A Minibinder for Bacterioferritin, One Swap at a Time

Let's begin with a lysine, a long hydrocarbon stem with a positive tip, able to meet both greasy and acidic partners. It stood on a helix of our target, the iron-storage protein bacterioferritin from a Marinimicrobia bacterium, facing a two-helix minibinder of 64 residues.

Here is the target: MKLQNKKILNILNNALEIELAGVVKYTHYAFMVQGPYRLTIVEWLRGQAKESLLHAETVGEHITSLGEHPSLKISDLLETHKHSTEDILIECLDHERAAIKAYYLLLKHVEGKSIMLEEFARNQIAAEEMHEAEIKKMLRDNF

And here is the starting binder: GKKETERQLENRGLRIALRVYIANLEQAKKDNAGGDPEYDASLDEDLAEARAMLKELEEEAAKQ

Structure prediction before any mutation:
Amino acid sequence: MKLQNKKILNILNNALEIELAGVVKYTHYAFMVQGPYRLTIVEWLRGQAKESLLHAETVGEHITSLGEHPSLKISDLLETHKHSTEDILIECLDHERAAIKAYYLLLKHVEGKSIMLEEFARNQIAAEEMHEAEIKKMLRDNF
Amino acid sequence: GKKETERQLENRGLRIALRVYIANLEQAKKDNAGGDPEYDASLDEDLAEARAMLKELEEEAAKQ
């Protein structure tokens, strides 16, 4: 295995583990949301859980395309016992920003070296930045 | 609750991603024990860089 592939593997597994944690986190948050906007926020959270699974699947396919083994781990799940909609959305924001950083690490390593992975990283960053912007809009209402 | 600044919130996500990355590098070091020395040295380099970045972000958060 080339040194570059082992480096890319570590970065892809970082992203994979964050995305798999997102499936669990967003599903859990959807159980916990209460209040006057519950139905709309739950719909969004469940959509994010599904999208996080699709992103994880794509990352996993890139890992196996390199001839490597995808991680069976997910990133740490912290039980904060904070149940307000604002607290939940702040935790979502943290998660989206972690995903953005993971894909920026990928972009840094593949830019100018692999058009496929470069485009993948850019697409993922754009998607996660849209999620970040949506959460920020929801937080401006001061739940 | 107190509202965090945009920079403080951004830095929390960065710290989360760095901790996951560091854990993966640490596991890769264990898995490579006695293996390719060039890869082992590369992991040491990446760990040192990631740990330094995380330390700076943690120190910035502590000044809050």
């Amino acid at each position: 295995m080339k040194l570059q592939n082992k480096k890319i593997l570590n970065i892809l597994n970082n992203a994979l583990e964050i995305e798999l944690a997102g499936v669990v986190k967003y599903t859990h948050y959807a159980f916990m949301v209460q209040g006057p906007y519950r139905l709309t926020i739950v719909e969004w959270l469940r959509g994010q859980a599904k999208e996080s699974l699709l992103h994880a699947e794509t990352v996993g396919e890139h890992i196996t395309s390199l001839g490597e083994h995808p991680s069976l781990k997910i990133s740490d799940l912290l039980e904060t016992h904070k149940h307000s909609t604002e607290d939940i959305l702040i935790e979502c924001l943290d998660h989206e920003r972690a995903a953005i950083k993971a894909y920026y690490l990928l972009l840094k390593h593949v830019e100018g070296k692999s058009i496929m992975l470069e485009e993948f990283a850019r697409n993922q960053i754009a998607a996660e930045e849209m999620h970040e912007a949506e959460i920020k809009k929801m937080l401006r209402d001061n739940f | 609750g107190k509202k965090e600044t945009e920079r403080q919130l951004e830095n929390r996500g960065l710290r989360i991603a760095l901790r996951v990355y560091i854990a993966n590098l640490e596991q890769a070091k264990k898995d490579n024990a006695g293996g390719d020395p060039e890869y082992d040295a590369s992991l040491d380099e990446d760990l040192a860089e990631a740990r330094a970045m995380l330390k700076e972000l943690e120190e910035e958060a502590a000044k809050q």

Every structure and every change in binding I'll describe was computed, and none was measured.

The first step was Y21E, on the binder's first helix. The predicted interface was far better than the starting one. Tyrosine had rested against the target's I11 and L105 and made a backbone hydrogen bond with N14, whereas glutamate kept only L105. Those losses don't explain the gain, though an acid may suit the target's nearby K101. This became the best design so far.

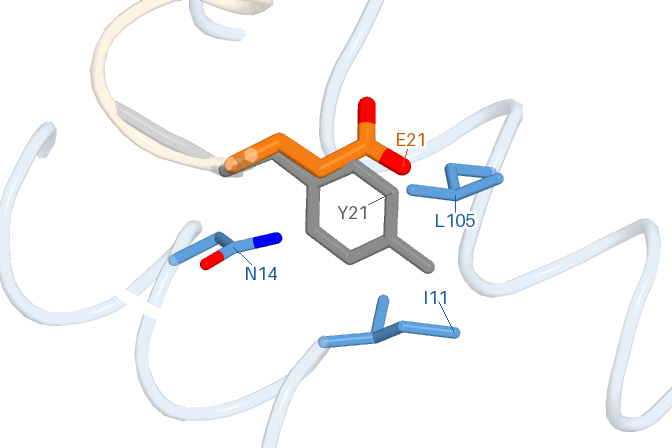
Y21E with target residues I11, N14 and L105, the old side chain in gray, the new in orange and the target's residues in blue. Here and below, any dashes link polar atoms that lie close in one sampled model; the discussion ignores those that don't recur across predictions.

Next came K3L, in the binder's opening loop. In the model, the variant seemed to bind about as strongly as the best design so far. Lysine and leucine each only grazed the target's E86, so K3 stayed.

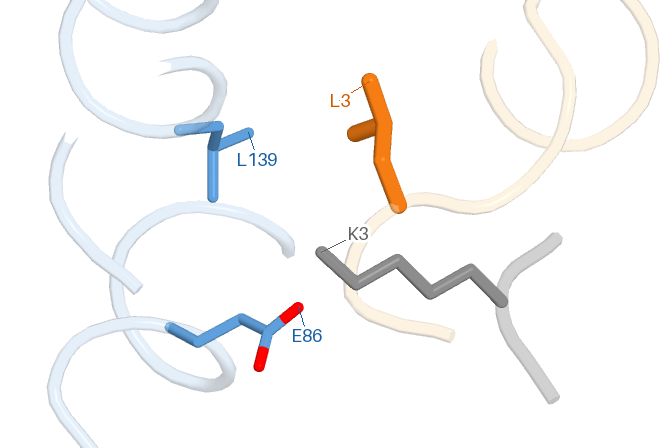
K3L near target E86 and L139, with the old binder laid onto the new pose.

On the second helix, swapping in E49Y left predicted binding essentially unaltered. Glutamate had only brushed the target's K108, and tyrosine found no lasting partner, so little seemed to be at stake. The swap was set aside.

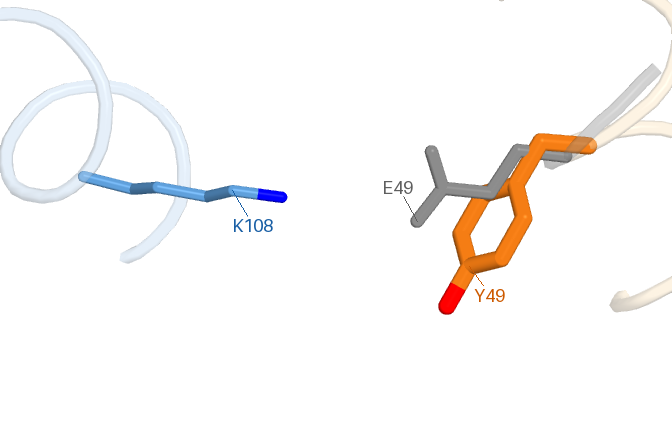
E49Y beside target K108.

The A17I variant, on the first helix, was expected to bind far less strongly. Alanine had sat against the target's A98 and K101, and with isoleucine the binder could not be placed reliably. I'd infer that the helices came too close here to admit a branched side chain. Alanine stayed.

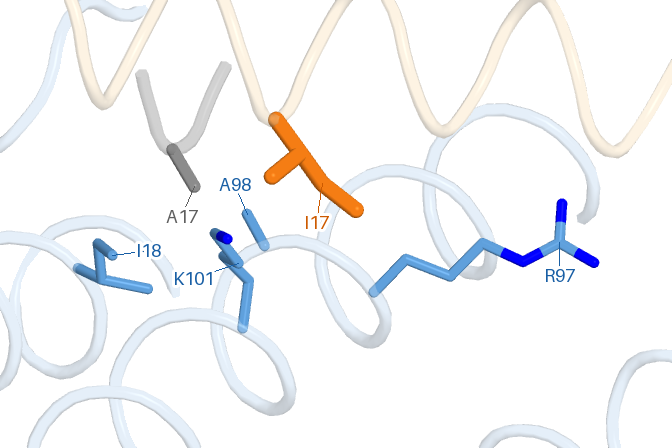
A17I among target I18, R97, A98 and K101.

With D46E, on the second helix, the modelled binder held the target about as firmly. Both acids formed a salt bridge to the target's K7. The longer glutamate also leaned against that lysine, to no evident benefit, and aspartate was retained.

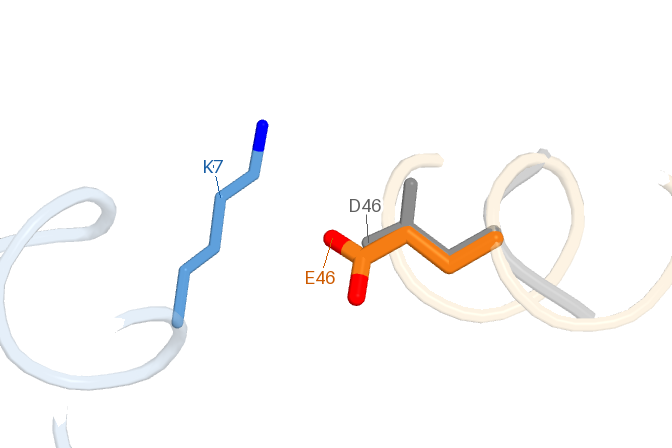
D46E with target K7.

With E6R, early in the first helix, the predicted hold was practically unchanged. A salt bridge to the target's K136 disappeared, and arginine made no stable contact in its place. That ion pair was apparently dispensable, but with nothing gained, E6 remained.

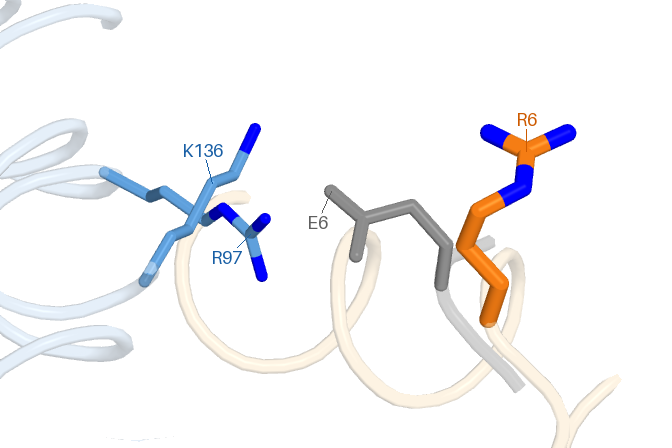
E6R near target R97 and K136.

The next step, Y39R on the second helix, gave a far worse computed interface. Tyrosine had lain against the target's L3 and K6 and hydrogen-bonded to N10. With arginine, no dependable bound arrangement emerged. The ring probably suited the leucine and the lysine's stem, while a positive charge would be unwelcome beside K6 and K7. Tyrosine was kept.

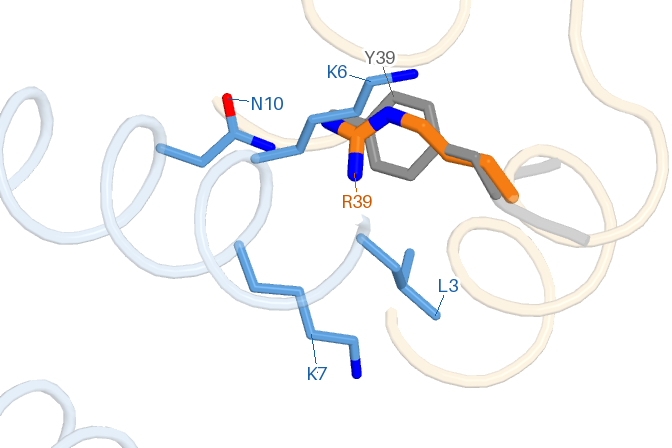
Y39R laid onto the earlier design's pose, with target L3, K6, K7 and N10.

Back on the first helix, the E21I variant seemed, by prediction, to bind far less strongly. Glutamate had touched the target's L105, while isoleucine settled against K101 instead. A greasy side chain could meet that lysine's stem but offered nothing to its charge, which may account for the drop. E21 stayed.

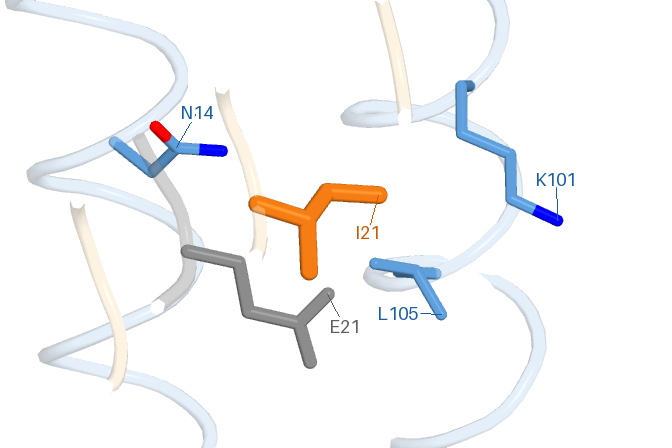
E21I with target N14, K101 and L105.

Swapped into the same helix, I16A boosted predicted binding. Isoleucine had contacted the target's D94 and A98, and alanine reached only D94. Meanwhile, binder V20 came against A98, binder E10 went from resting on the target's R97 to forming a salt bridge with it, and binder E21 left L105. Perhaps trimming the side chain let the helix seat more comfortably. The best design so far now carried I16A/Y21E.

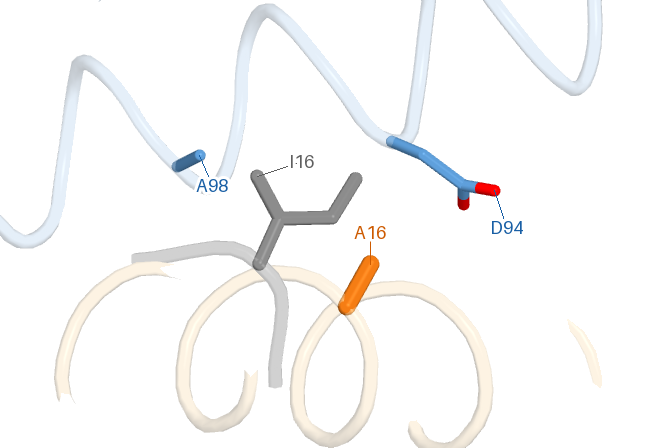
I16A opposite target D94 and A98.

The M53E variant, on the second helix, was expected to bind about as strongly as that design. Methionine had no regular partner on the target, and glutamate only skimmed K101. Binder L18 and E21 picked up contacts around that lysine without a clear payoff, so M53 remained.

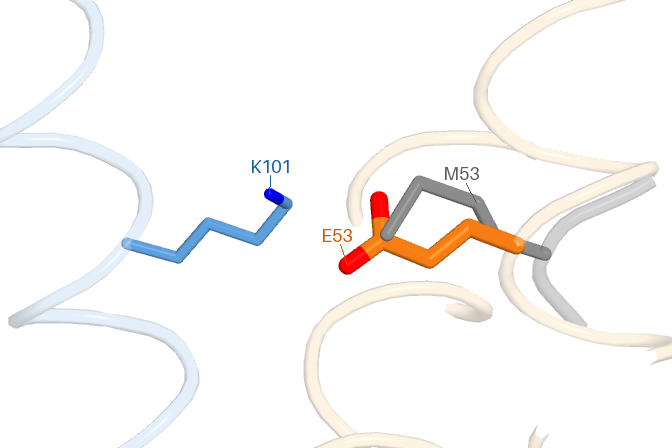
M53E near target K101.

With E10K, on the first helix, the modelled binder held the target less firmly. Glutamate had paired with the target's R97, despite lying near the like-charged E132. Lysine hardly reached R97, and binder S42 lost its contact with target L3. The salt bridge was presumably worth more than relief from the neighboring acid, and E10 was kept.

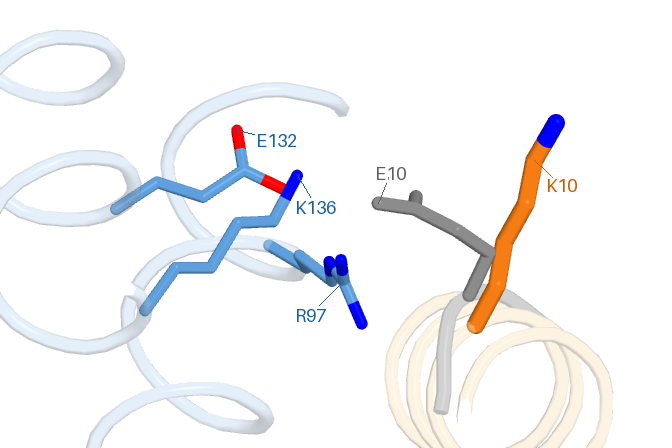
E10K with target R97, E132 and K136.

With N24Y, farther along that helix, the predicted hold loosened sharply. Asparagine had hydrogen-bonded to the target's N10 and nestled against N14. Tyrosine bonded to N10 and its backbone and spread across N13, N14 and E17, while binder S42 came away from target L3. Notice that a wider set of contacts did not mean a better fit. The ring may have disturbed the seating of the binder, and the swap was dropped.

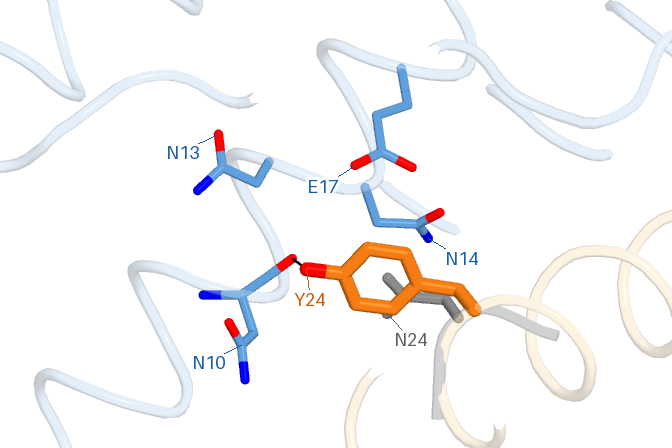
N24Y among target N10, N13, N14 and E17.

For E21L, the computed interface was worse than that of the best design so far. By this step, glutamate was forming a salt bridge with the target's K101, and leucine traded that for nonpolar contact with L105. Tyrosine, isoleucine and leucine had now all trailed glutamate, which suggests that charge mattered more here than hydrophobic surface. Glutamate stayed.

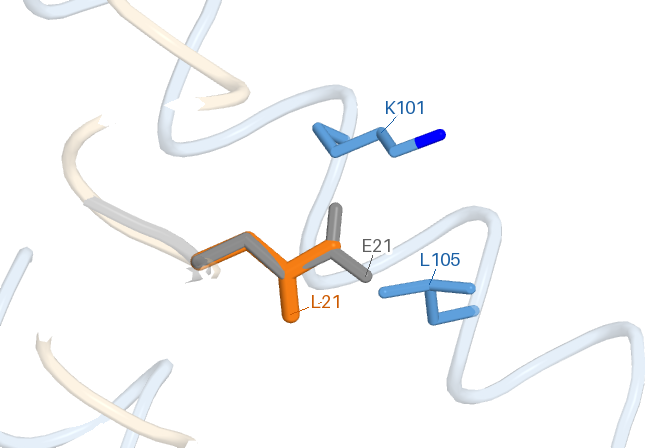
E21L beside target K101 and L105.

One residue away, the V20K variant appeared in the model to bind far less strongly. Valine had fitted against the target's I18 and A98. Lysine kept A98, lost I18 and brought its charge near the target's K25. Elsewhere, binder R12 lost its packing against I90 and D94, and binder D31 its salt bridge to K73. A long, charged chain in a small nonpolar site plausibly shifted the whole interface. Valine was retained.

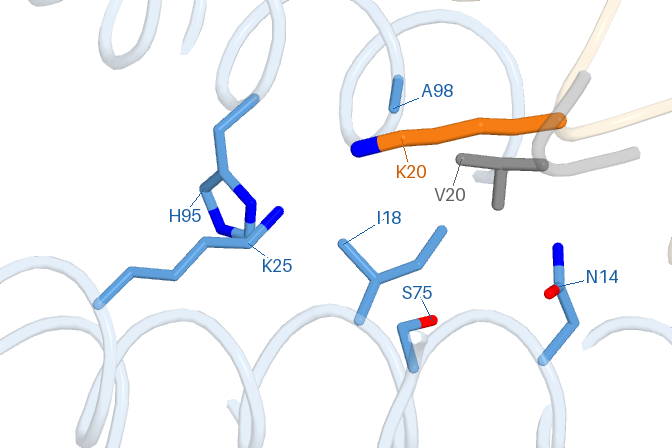
V20K with target I18, K25, A98 and their neighbors.

Swapping D46Q into the second helix impaired predicted binding. The salt bridge to the target's K7 gave way to a glancing touch. Recall that glutamate, nearly the same shape as glutamine, had been tolerated here, so the negative charge was probably what counted. D46 remained.

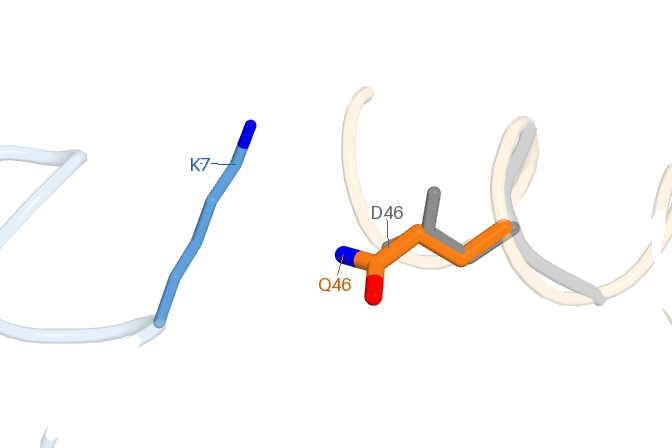
D46Q with target K7.

The Y39Q variant was expected to bind far less strongly. Tyrosine had covered the target's L3 and K6, and with glutamine the binder's position became uncertain. Since a neutral replacement fared badly just as arginine had, loss of the aromatic ring looked like the common cause. Tyrosine stayed again.

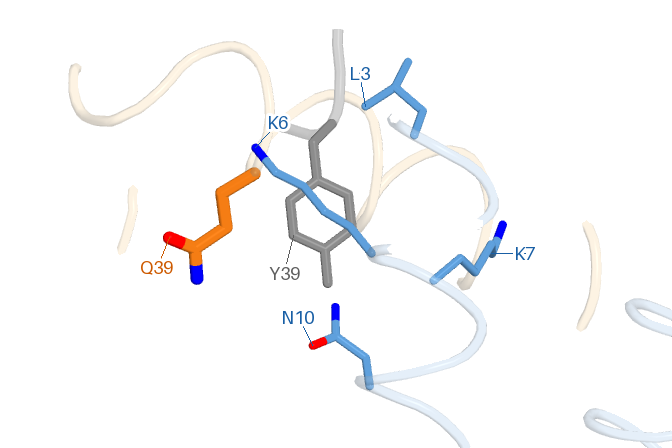
Y39Q near target L3, K6, K7 and N10.

With E4M, in the opening loop, the modelled binder held the target more firmly. Glutamate had scarcely met the target's I90, whereas methionine lay against it, and a flexible nonpolar chain is a likelier match for isoleucine. Binder L9 gained contact with target L93 but gave up a backbone hydrogen bond with R97. Binder A17 moved from A98 to R97, and binder L18 reached K101. This swap was carried forward.

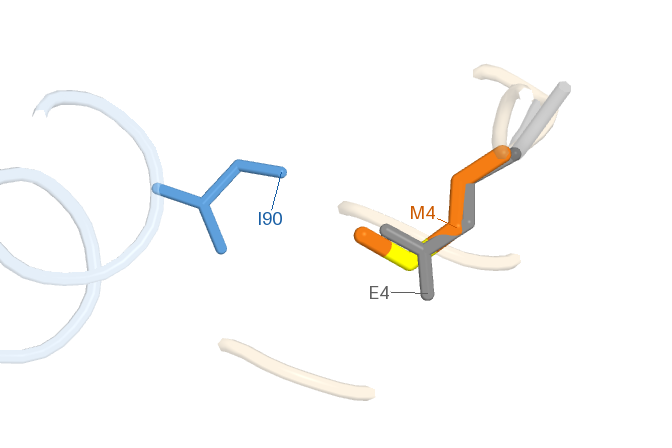
E4M beside target I90.

With K3N, next door, the predicted hold was much the same. Lysine had made only fleeting contact with the target's E86 and D141, and asparagine made none that lasted. As with leucine earlier, the position seemed to matter little, and K3 stayed.

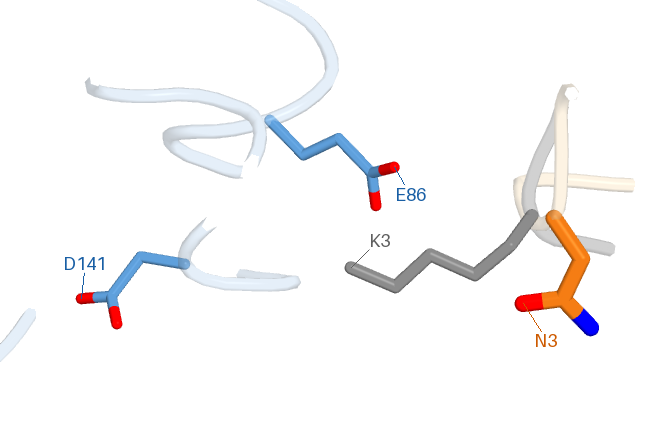
K3N near target E86 and D141.

The best design overall therefore carried E4M/I16A/Y21E. It was predicted to bind far better than the start, and its interface was modelled with confidence.

Here is its sequence: GKKMTERQLENRGLRAALRVEIANLEQAKKDNAGGDPEYDASLDEDLAEARAMLKELEEEAAKQ

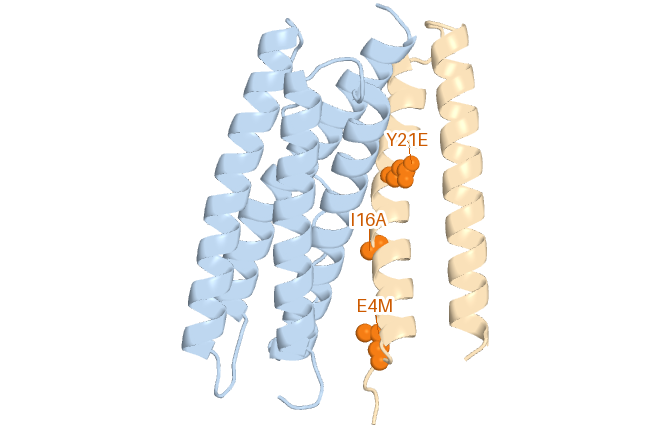
The whole final complex, with the target pale blue, the binder pale orange and the side chains of E4M/I16A/Y21E as orange spheres.

So what did this target want from a binder? Along the first helix, the predictions favored compact side chains: alanine at 16 and 17 against the target's stretch from D94 to K101, valine at 20 against I18 and A98, and asparagine at 24 beside N10 and N14. Larger packing groups belonged toward the ends of the site, with methionine at 4 on the target's I90 and tyrosine at 39 on its L3 and K6.

They also favored acids at binder positions 10, 21 and 46, facing the target's R97, K101 and K7 respectively. Positions 3, 6, 49 and 53 were indifferent to the swaps tried. By these predictions, the things to avoid were extra bulk at 16, 17 or 24, a positive charge at 10 or 20, an uncharged side chain at 21 or 46, and giving up the ring at 39.